Student: An exposed phenylalanine stands out among the acidic side chains of this site, on a DUF2442 domain-containing protein from unclassified Spirochaetota. The binder is an antibody Fv.

The target sequence is: MLKIKDIKWVNGYKIKVLFDGNNEKICDLSDFLEKGDFVELKDISLFKQFRNTGLSIEWPNELDLSSDTLFYIGN

The starting design is: VH: EVQLQQSGPELVKPGASVKMSCKASGYTLNDKSRNWVKQSHGKSLEWIGRISLKRGKAFYNQKFKGKATLTVDKSSRTAHMELRSLTSADSALYFCVRREKPDGYALRYWGQGTTVTVSS VL: DILLTQSPAILSVSPGERVSFSCRASQSVYIALHWYQQRTNGSPRLVIKYASELESGIPSRFSGSGSGTDFTLSINSVESEDIADYYCQQTFFSPYTFGGGTKLEIK

Co-folded model of the target and the binder:
Amino acid sequence: MLKIKDIKWVNGYKIKVLFDGNNEKICDLSDFLEKGDFVELKDISLFKQFRNTGLSIEWPNELDLSSDTLFYIGN
Amino acid sequence: EVQLQQSGPELVKPGASVKMSCKASGYTLNDKSRNWVKQSHGKSLEWIGRISLKRGKAFYNQKFKGKATLTVDKSSRTAHMELRSLTSADSALYFCVRREKPDGYALRYWGQGTTVTVSS
Amino acid sequence: DILLTQSPAILSVSPGERVSFSCRASQSVYIALHWYQQRTNGSPRLVIKYASELESGIPSRFSGSGSGTDFTLSINSVESEDIADYYCQQTFFSPYTFGGGTKLEIK
């Protein structure tokens, strides 16, 4: 799995993810937030409270996404 | 190594409720939640929901809201599922499952299952 | 709900043959698609995670491919211990649905 060096909020439901090896991607998570468990993250203040675990992004409500998922969906 | 021990089989009457348990043992550093899966007689699998071990917050498949209630006892690391208003359609094998972090939601560690039989 | 359609319902092959299992999603699940093996009287066992990642302890004859809506599990030389039911599951959108399964038979 790719290591995540840094995650920064961009705007809305977009995050910028810097992967190991200087690979950087913009991930738009808005589609995730329309359905399922991730609907809670539509609260932008909760969405912005993410943290980098090194191999995933994690939110205070214990939702997470792996680095591989972020790499796949990022541009 | 992670082991999930589920409570034994249940024979219950229609209209009753049943509560089953799932206890983790062994090494559990990345253990944050419990998933529950129903396997019906025709072998079909249905995700029921999951519960956070830390917060006790449950996320449900809408189909099982009102049927299943997930709870956790943090001190014993025991998760519970209660099924209410039982009918013959609830007769199934019920698995307790742990996902593996950080791979998201892949279900790596499966318990042995609890058989529920609803008799007339 | 995202529907996962597995085909065929039954695969019947000779030992040593290559076999492929199909799973098609009703909408994109990106790579959040996992494969499980369930032997008779056993619990499901994770085989492939995130479309193509081989789970630790699973023989290298197993492989997975695909993304989006079309996914394949393959066994490049079937052995008798591979007799089981195989299920795909998506974990992109709740509820995290399973396919109906494909039974592998050796004959």

How do the two meet?

Tutor: All structures and outcomes here come from computation, not experiment. H: and L: mark the antibody's heavy and light chains, each numbered sequentially, and target residues have no prefix. That phenylalanine, Phe32, lies against L:Phe92 and L:Phe93, while CDR-L1 covers Tyr72 and Ile73. The heavy chain supplies salt bridges: H:Lys32 to Glu58, H:Arg50 to Asp37, H:Lys57 to Glu40 and H:Arg99 to Asp64. This design is our first incumbent.

Student: Assess whether H:Gly104Ser damages binding.

Tutor: It does; predicted binding suffers. This CDR-H3 glycine grazes Asp64, and with serine the antibody cannot be placed reliably. The loop may need glycine's small size or backbone freedom.

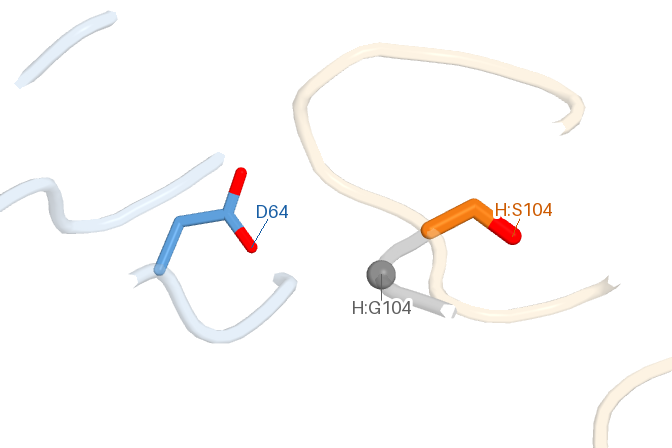
H:Gly104Ser overlaid on the earlier pose near Asp64, with the old residue gray, the new one orange and the target blue. Throughout, dashed lines are the polar contacts of just the one model drawn; a bond that most other predictions lack is treated as absent in the text.

Student: Does H:Lys101Arg with H:Gly104Ser weaken the interaction?

Tutor: Yes, it is predicted to weaken. H:Lys101 in CDR-H3 has no stable target partner, and this candidate's placement is also uncertain. Arginine does not rescue the serine substitution.

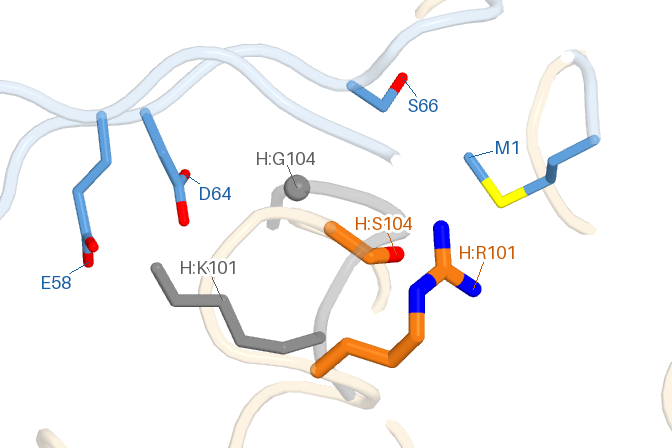
H:Lys101Arg and H:Gly104Ser on the earlier pose, near Met1, Glu58, Asp64 and Ser66.

Student: Give me a call on H:Lys32His with H:Asp103Ala: keep, cut, or indifferent?

Tutor: Cut; computed binding worsens. H:Lys32 in CDR-H1 pairs with Glu58, though it sits near the like-charged Arg51, and H:Asp103 in CDR-H3 brushes Met1 and Ser66. A mostly neutral histidine would probably give up the salt bridge, but there is no dependable structure to check.

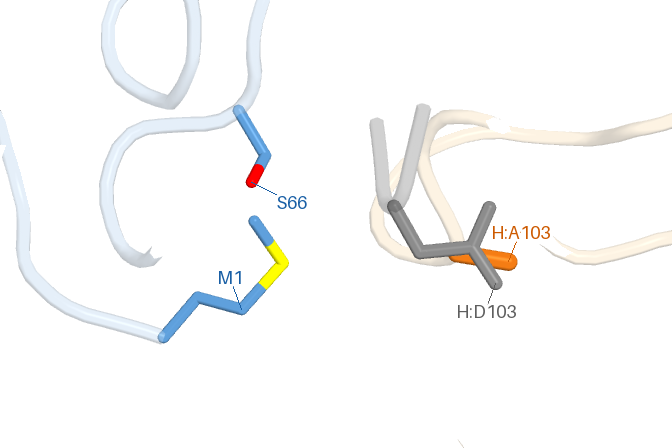
H:Asp103Ala beside Met1 and Ser66.

Student: Assess whether H:Pro102Met with H:Asp103Ser harms binding.

Tutor: It does; modelled binding suffers. The CDR-H3 proline rests on the target's Leu55, and the new contacts are unresolved. The pair removes both a backbone constraint and a charge, and either could matter.

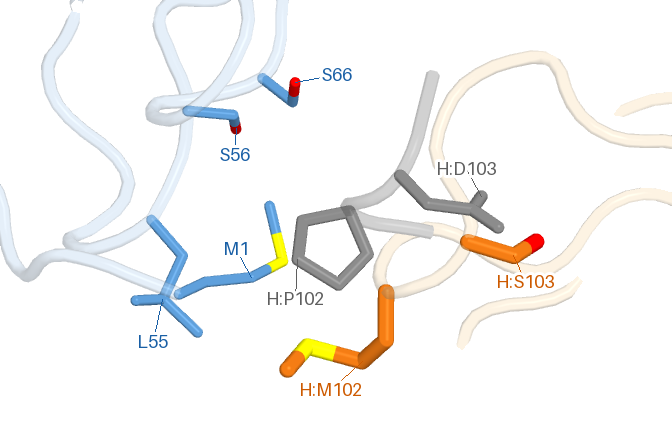
H:Pro102Met and H:Asp103Ser on the earlier pose, near the target's Met1, Leu55, Ser56 and Ser66.

Student: Does H:Lys32Leu with H:Tyr105Ala weaken the interaction?

Tutor: Yes, the prediction is weaker binding, with no clear docking arrangement. Leucine cannot form the bridge to Glu58, and alanine removes a CDR-H3 ring that skims Phe38, Leu63 and Asp64.

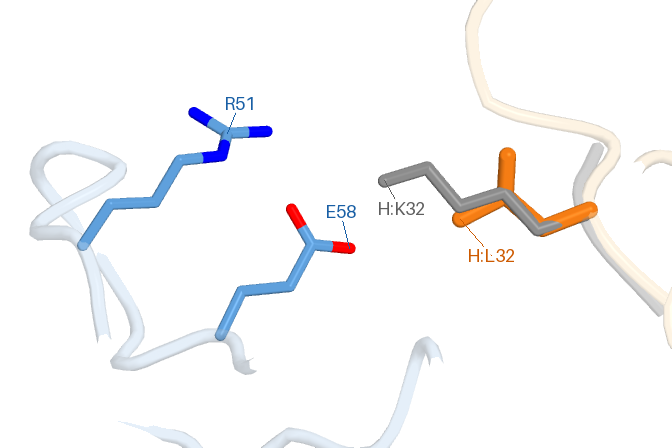
H:Lys32Leu on the earlier pose, near Arg51 and Glu58.

Student: Keep, cut, or indifferent on H:Lys32Ala with L:Ile31Leu?

Tutor: Cut; predicted binding worsens. Alanine has no charge to offer Glu58. L:Ile31 in CDR-L1 lies against Asp68 and Tyr72, but the model is too uncertain to show how leucine would sit.

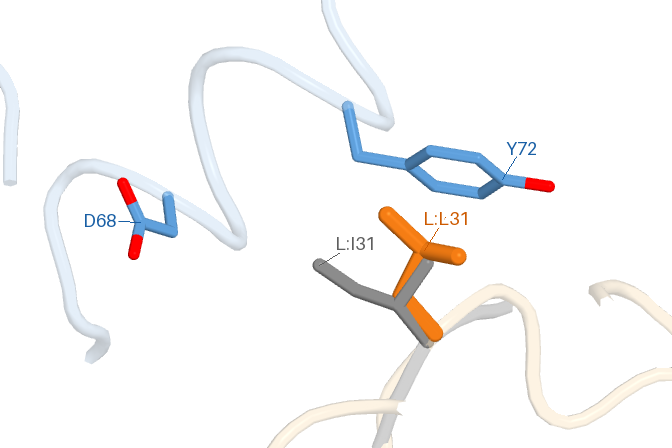
L:Ile31Leu on the earlier pose, near Asp68 and Tyr72.

Student: Assess whether H:Ser52Ala with H:Asp103Asn damages binding.

Tutor: It does; binding is expected to suffer. Alanine lacks the hydroxyl through which this CDR-H2 serine bonds to Glu62, while asparagine neutralizes a marginal contact with Met1 and Ser66. No trustworthy complex emerges, and the cause stays open.

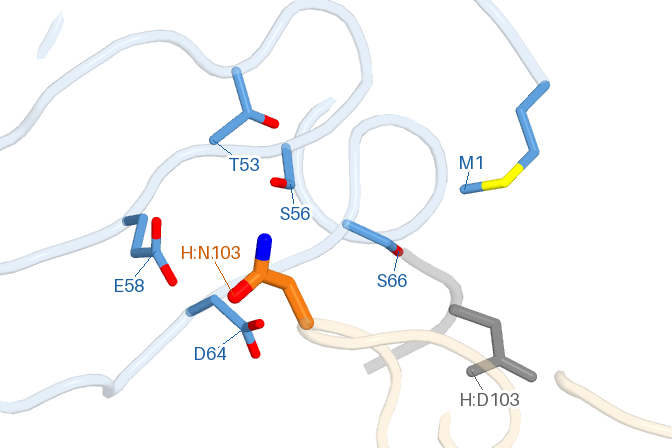
H:Asp103Asn on the earlier pose, with Met1, Ser56, Asp64 and Ser66 among its neighbours.

Student: Does H:Lys32Leu with H:Asp103Glu loosen the interaction?

Tutor: Yes, the computed interaction weakens, and its geometry is uncertain. The pair removes Glu58's lysine partner and lengthens an acid near an acidic surface. Every candidate replacing H:Lys32 fares worse, which suggests its bridge matters, although each carries a second substitution.

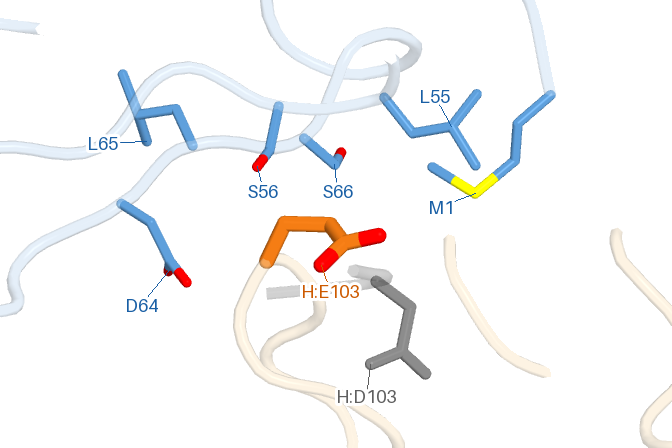
H:Asp103Glu on the earlier pose, near Met1, Ser56, Asp64 and Ser66.

Student: What is your call on H:Asp103Ala with L:Phe92Leu?

Tutor: Keep; predicted binding improves, and this becomes the incumbent. Leucine in CDR-L3 preserves the contact with Phe32, and neighbouring L:Phe93 now reaches Phe38. H:Ala103 just brushes Met1. The gain comes despite losing the H:Ser52 bond to Glu62 and the H:Lys57 bridge to Glu40. A smaller hydrophobe may let CDR-L3 settle, and shedding an acid may ease repulsion, but neither effect is isolated, and the same alanine loses alongside H:Lys32His.

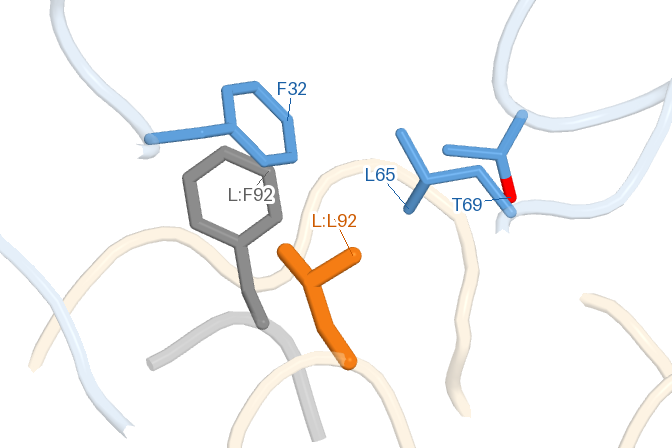
L:Phe92Leu beside Phe32, Leu65 and Thr69.

Student: Assess whether L:Tyr30Val with L:Ile31Leu damages binding.

Tutor: It doesn't; modelled binding improves, and both carry forward. Valine trades tyrosine's contact with Phe32 for Thr69 while retaining Tyr72 and Ile73, and leucine still meets Asp68 and Tyr72. Elsewhere, H:Arg50 bridges to Asp37 and H:Ser52 regains Glu62, which H:Arg55 and H:Phe59 release. Compact aliphatic side chains may fit this helix better, though L:Ile31Leu also appears in a losing candidate, so context counts.

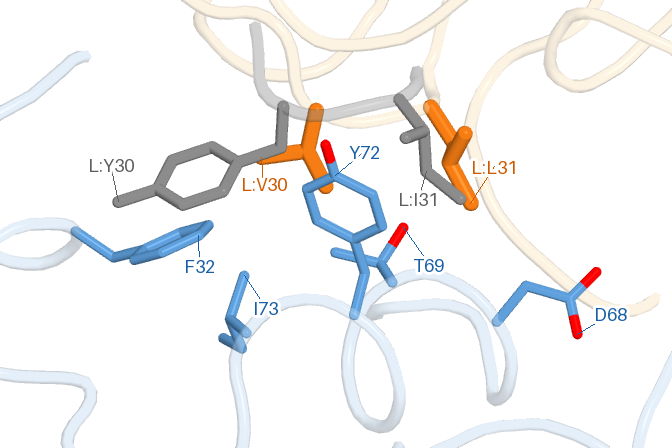
L:Tyr30Val and L:Ile31Leu with Phe32, Asp68, Thr69, Tyr72 and Ile73.

Student: Does H:Arg55Leu with H:Pro102Gly weaken the interaction?

Tutor: No, the predicted interaction tightens, giving a new incumbent. In CDR-H2, leucine only grazes Pro60, as arginine does. Glycine gives up proline's packing against the target's Leu55 and its backbone bond to Ser56, leaving faint contact with Thr53 and Ser56. These contacts do not explain the gain.

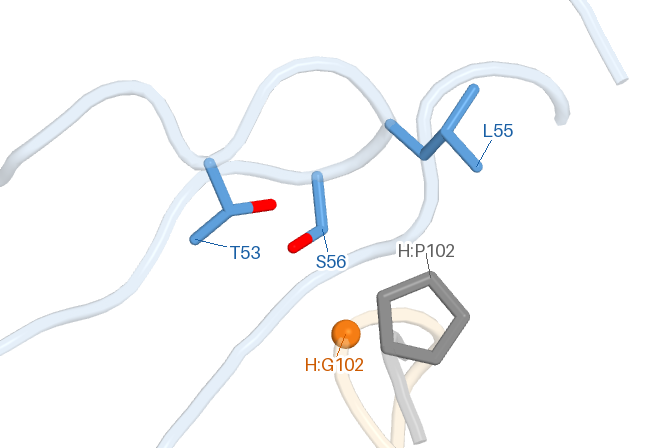
H:Pro102Gly beside the target's Thr53, Leu55 and Ser56.

Student: Give me a call on H:Leu55Arg with L:Phe93Asp.

Tutor: Cut; computed binding is far worse, with no reliable placement. The arginine reverses a peripheral substitution near Pro60. The aspartate replaces a ring nestled among Phe32, Lys35 and Phe38. Burying a charge there is plausibly costly, though the pair does not separate the two effects.

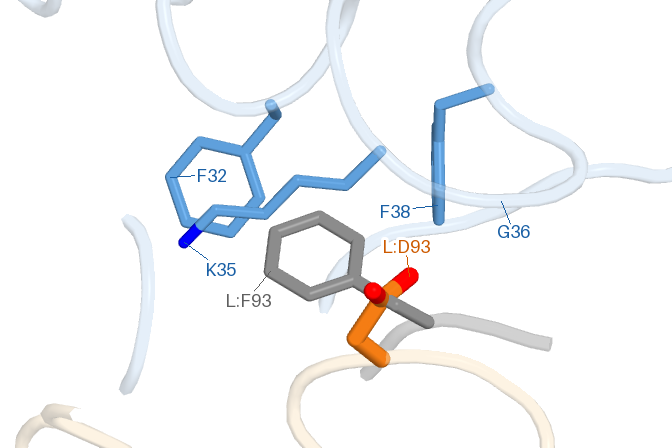
L:Phe93Asp with Phe32, Lys35, Gly36 and Phe38.

Student: Assess whether H:Arg99Lys with L:Ser94Asn harms binding.

Tutor: It doesn't; predicted binding is about the same, so the incumbent stays. In CDR-H3, arginine bridges both Glu58 and Asp64, whereas lysine holds only Asp64. In CDR-L3, asparagine bonds to and leans on Asp37 but loses serine's bond to its backbone. H:Arg50 also loses its bridge. New packing by H:Leu55 on Asn61 and Glu62, and by H:Phe59 on Leu63, may compensate.

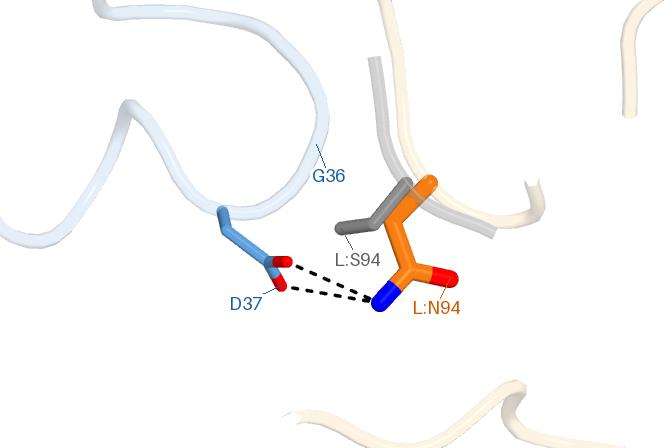
L:Ser94Asn beside Gly36 and Asp37.

Student: Does H:Arg99Ser with L:Phe93Gln weaken the interaction?

Tutor: Yes, the modelled interaction weakens sharply. Serine loses both of arginine's bridges, and glutamine leaves the Phe32 and Phe38 patch for Gly36. The antibody shifts, with H:Lys32 moving from Glu58 to Asp64 and L:Val30 leaving Thr69. A charged anchor and a hydrophobic one seem to go together, so neither takes sole blame.

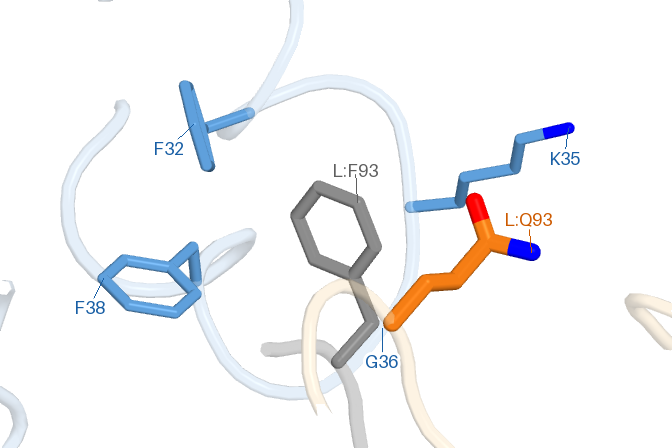
L:Phe93Gln with Phe32, Lys35, Gly36 and Phe38.

Student: Keep, cut, or indifferent on H:Arg50Tyr with L:Tyr50Trp?

Tutor: Cut; predicted binding worsens greatly. In CDR-H2, the bridge to Asp37 gives way to a glancing contact with Asn61. In CDR-L2, tryptophan covers Met1 and Ser66 just as tyrosine does. H:Lys32 also loses Glu58, framework L:Ser67 its bond to Tyr72, and L:Ser94 its bond to Asp37's backbone. Lost charge, added bulk or both may unsettle the interface.

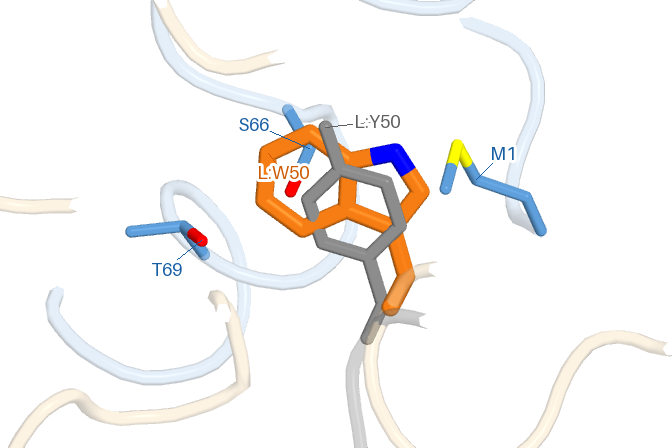
L:Tyr50Trp beside Met1, Ser66 and Thr69.

Student: Assess whether H:Phe59Leu with L:Leu31His damages binding.

Tutor: It does; computed binding suffers badly. Leucine in CDR-H2 retains phenylalanine's contact with Asp37 but misses Asn61. Histidine hardly reaches Asp68, where L:Leu31 sits against both Asp68 and Tyr72. Thinner packing on both chains is a likely cause.

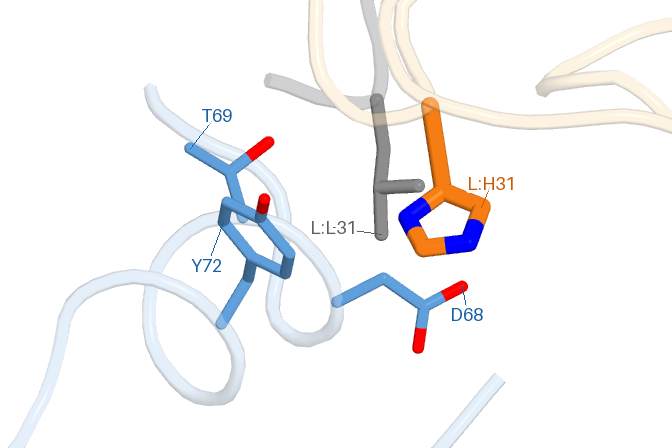
L:Leu31His beside Asp68, Thr69 and Tyr72.

Student: Does H:Ser52Val weaken the interaction?

Tutor: No, it is predicted to tighten, and valine joins the incumbent. Serine's hydrogen bond to Glu62 becomes a packing contact, while H:Ser33 now bonds to Glu62 through both backbone and side chain. L:Leu31 slips off Tyr72. This substitution comes alone, so it earns the credit. Valine probably supports the glutamate while another residue meets its polar needs. Alanine, part of an earlier losing pair, may be too small for that.

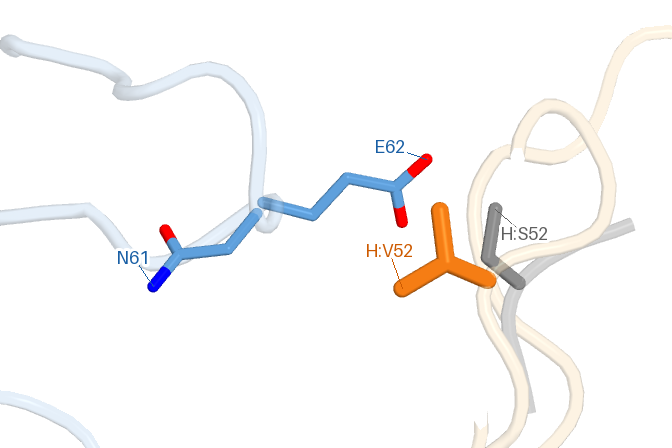
H:Ser52Val beside Asn61 and Glu62.

Student: Which design comes out best overall?

Tutor: This one, with predicted binding far better than at the start. It carries H:Ser52Val, H:Arg55Leu, H:Pro102Gly, H:Asp103Ala, L:Tyr30Val, L:Ile31Leu and L:Phe92Leu.

Its sequence is: VH: EVQLQQSGPELVKPGASVKMSCKASGYTLNDKSRNWVKQSHGKSLEWIGRIVLKLGKAFYNQKFKGKATLTVDKSSRTAHMELRSLTSADSALYFCVRREKGAGYALRYWGQGTTVTVSS VL: DILLTQSPAILSVSPGERVSFSCRASQSVVLALHWYQQRTNGSPRLVIKYASELESGIPSRFSGSGSGTDFTLSINSVESEDIADYYCQQTLFSPYTFGGGTKLEIK

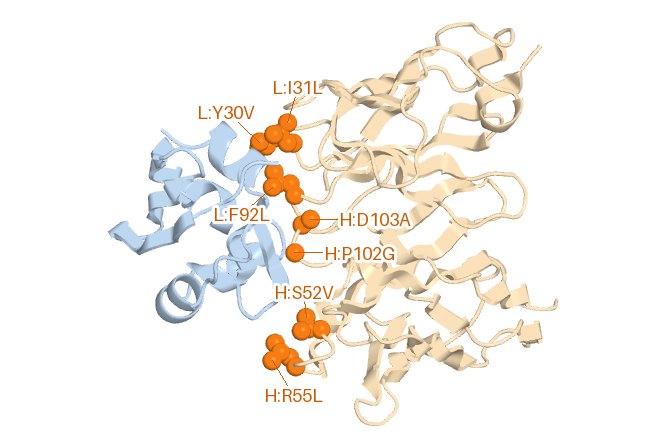
The final complex, with the target pale blue, the binder pale orange and side chains that differ from the start as orange spheres.

Student: So what does this target want from a binder?

Tutor: The predictions favor positive side chains facing its acids: H:Lys32 at Glu58, H:Arg50 at Asp37, H:Lys57 at Glu40, and H:Arg99 at Glu58 and Asp64, where lysine is tolerated in one pairing. Hydrogen bonds from L:Ser94 to Asp37 and H:Ser33 to Glu62 complete that network, with H:Val52, H:Phe59 and H:Tyr105 packed alongside. At the tip of CDR-H3 they favor small, uncharged residues, and in the final model the backbone of H:Gly102 bonds to Thr53 and Ser56, and that of H:Gly104 to Asp64.

On the light chain they favor hydrophobic contact: aromatic L:Phe93 against Phe32 and Phe38, L:Leu92 beside it, and aliphatic L:Val30 and L:Leu31 along the helix from Asp68 to Ile73. They disfavor serine in place of H:Gly104. On the less direct evidence of paired substitutions, they also disfavor removing the charge of H:Lys32, H:Arg50 or H:Arg99, and replacing L:Phe93 or L:Leu31 with polar side chains.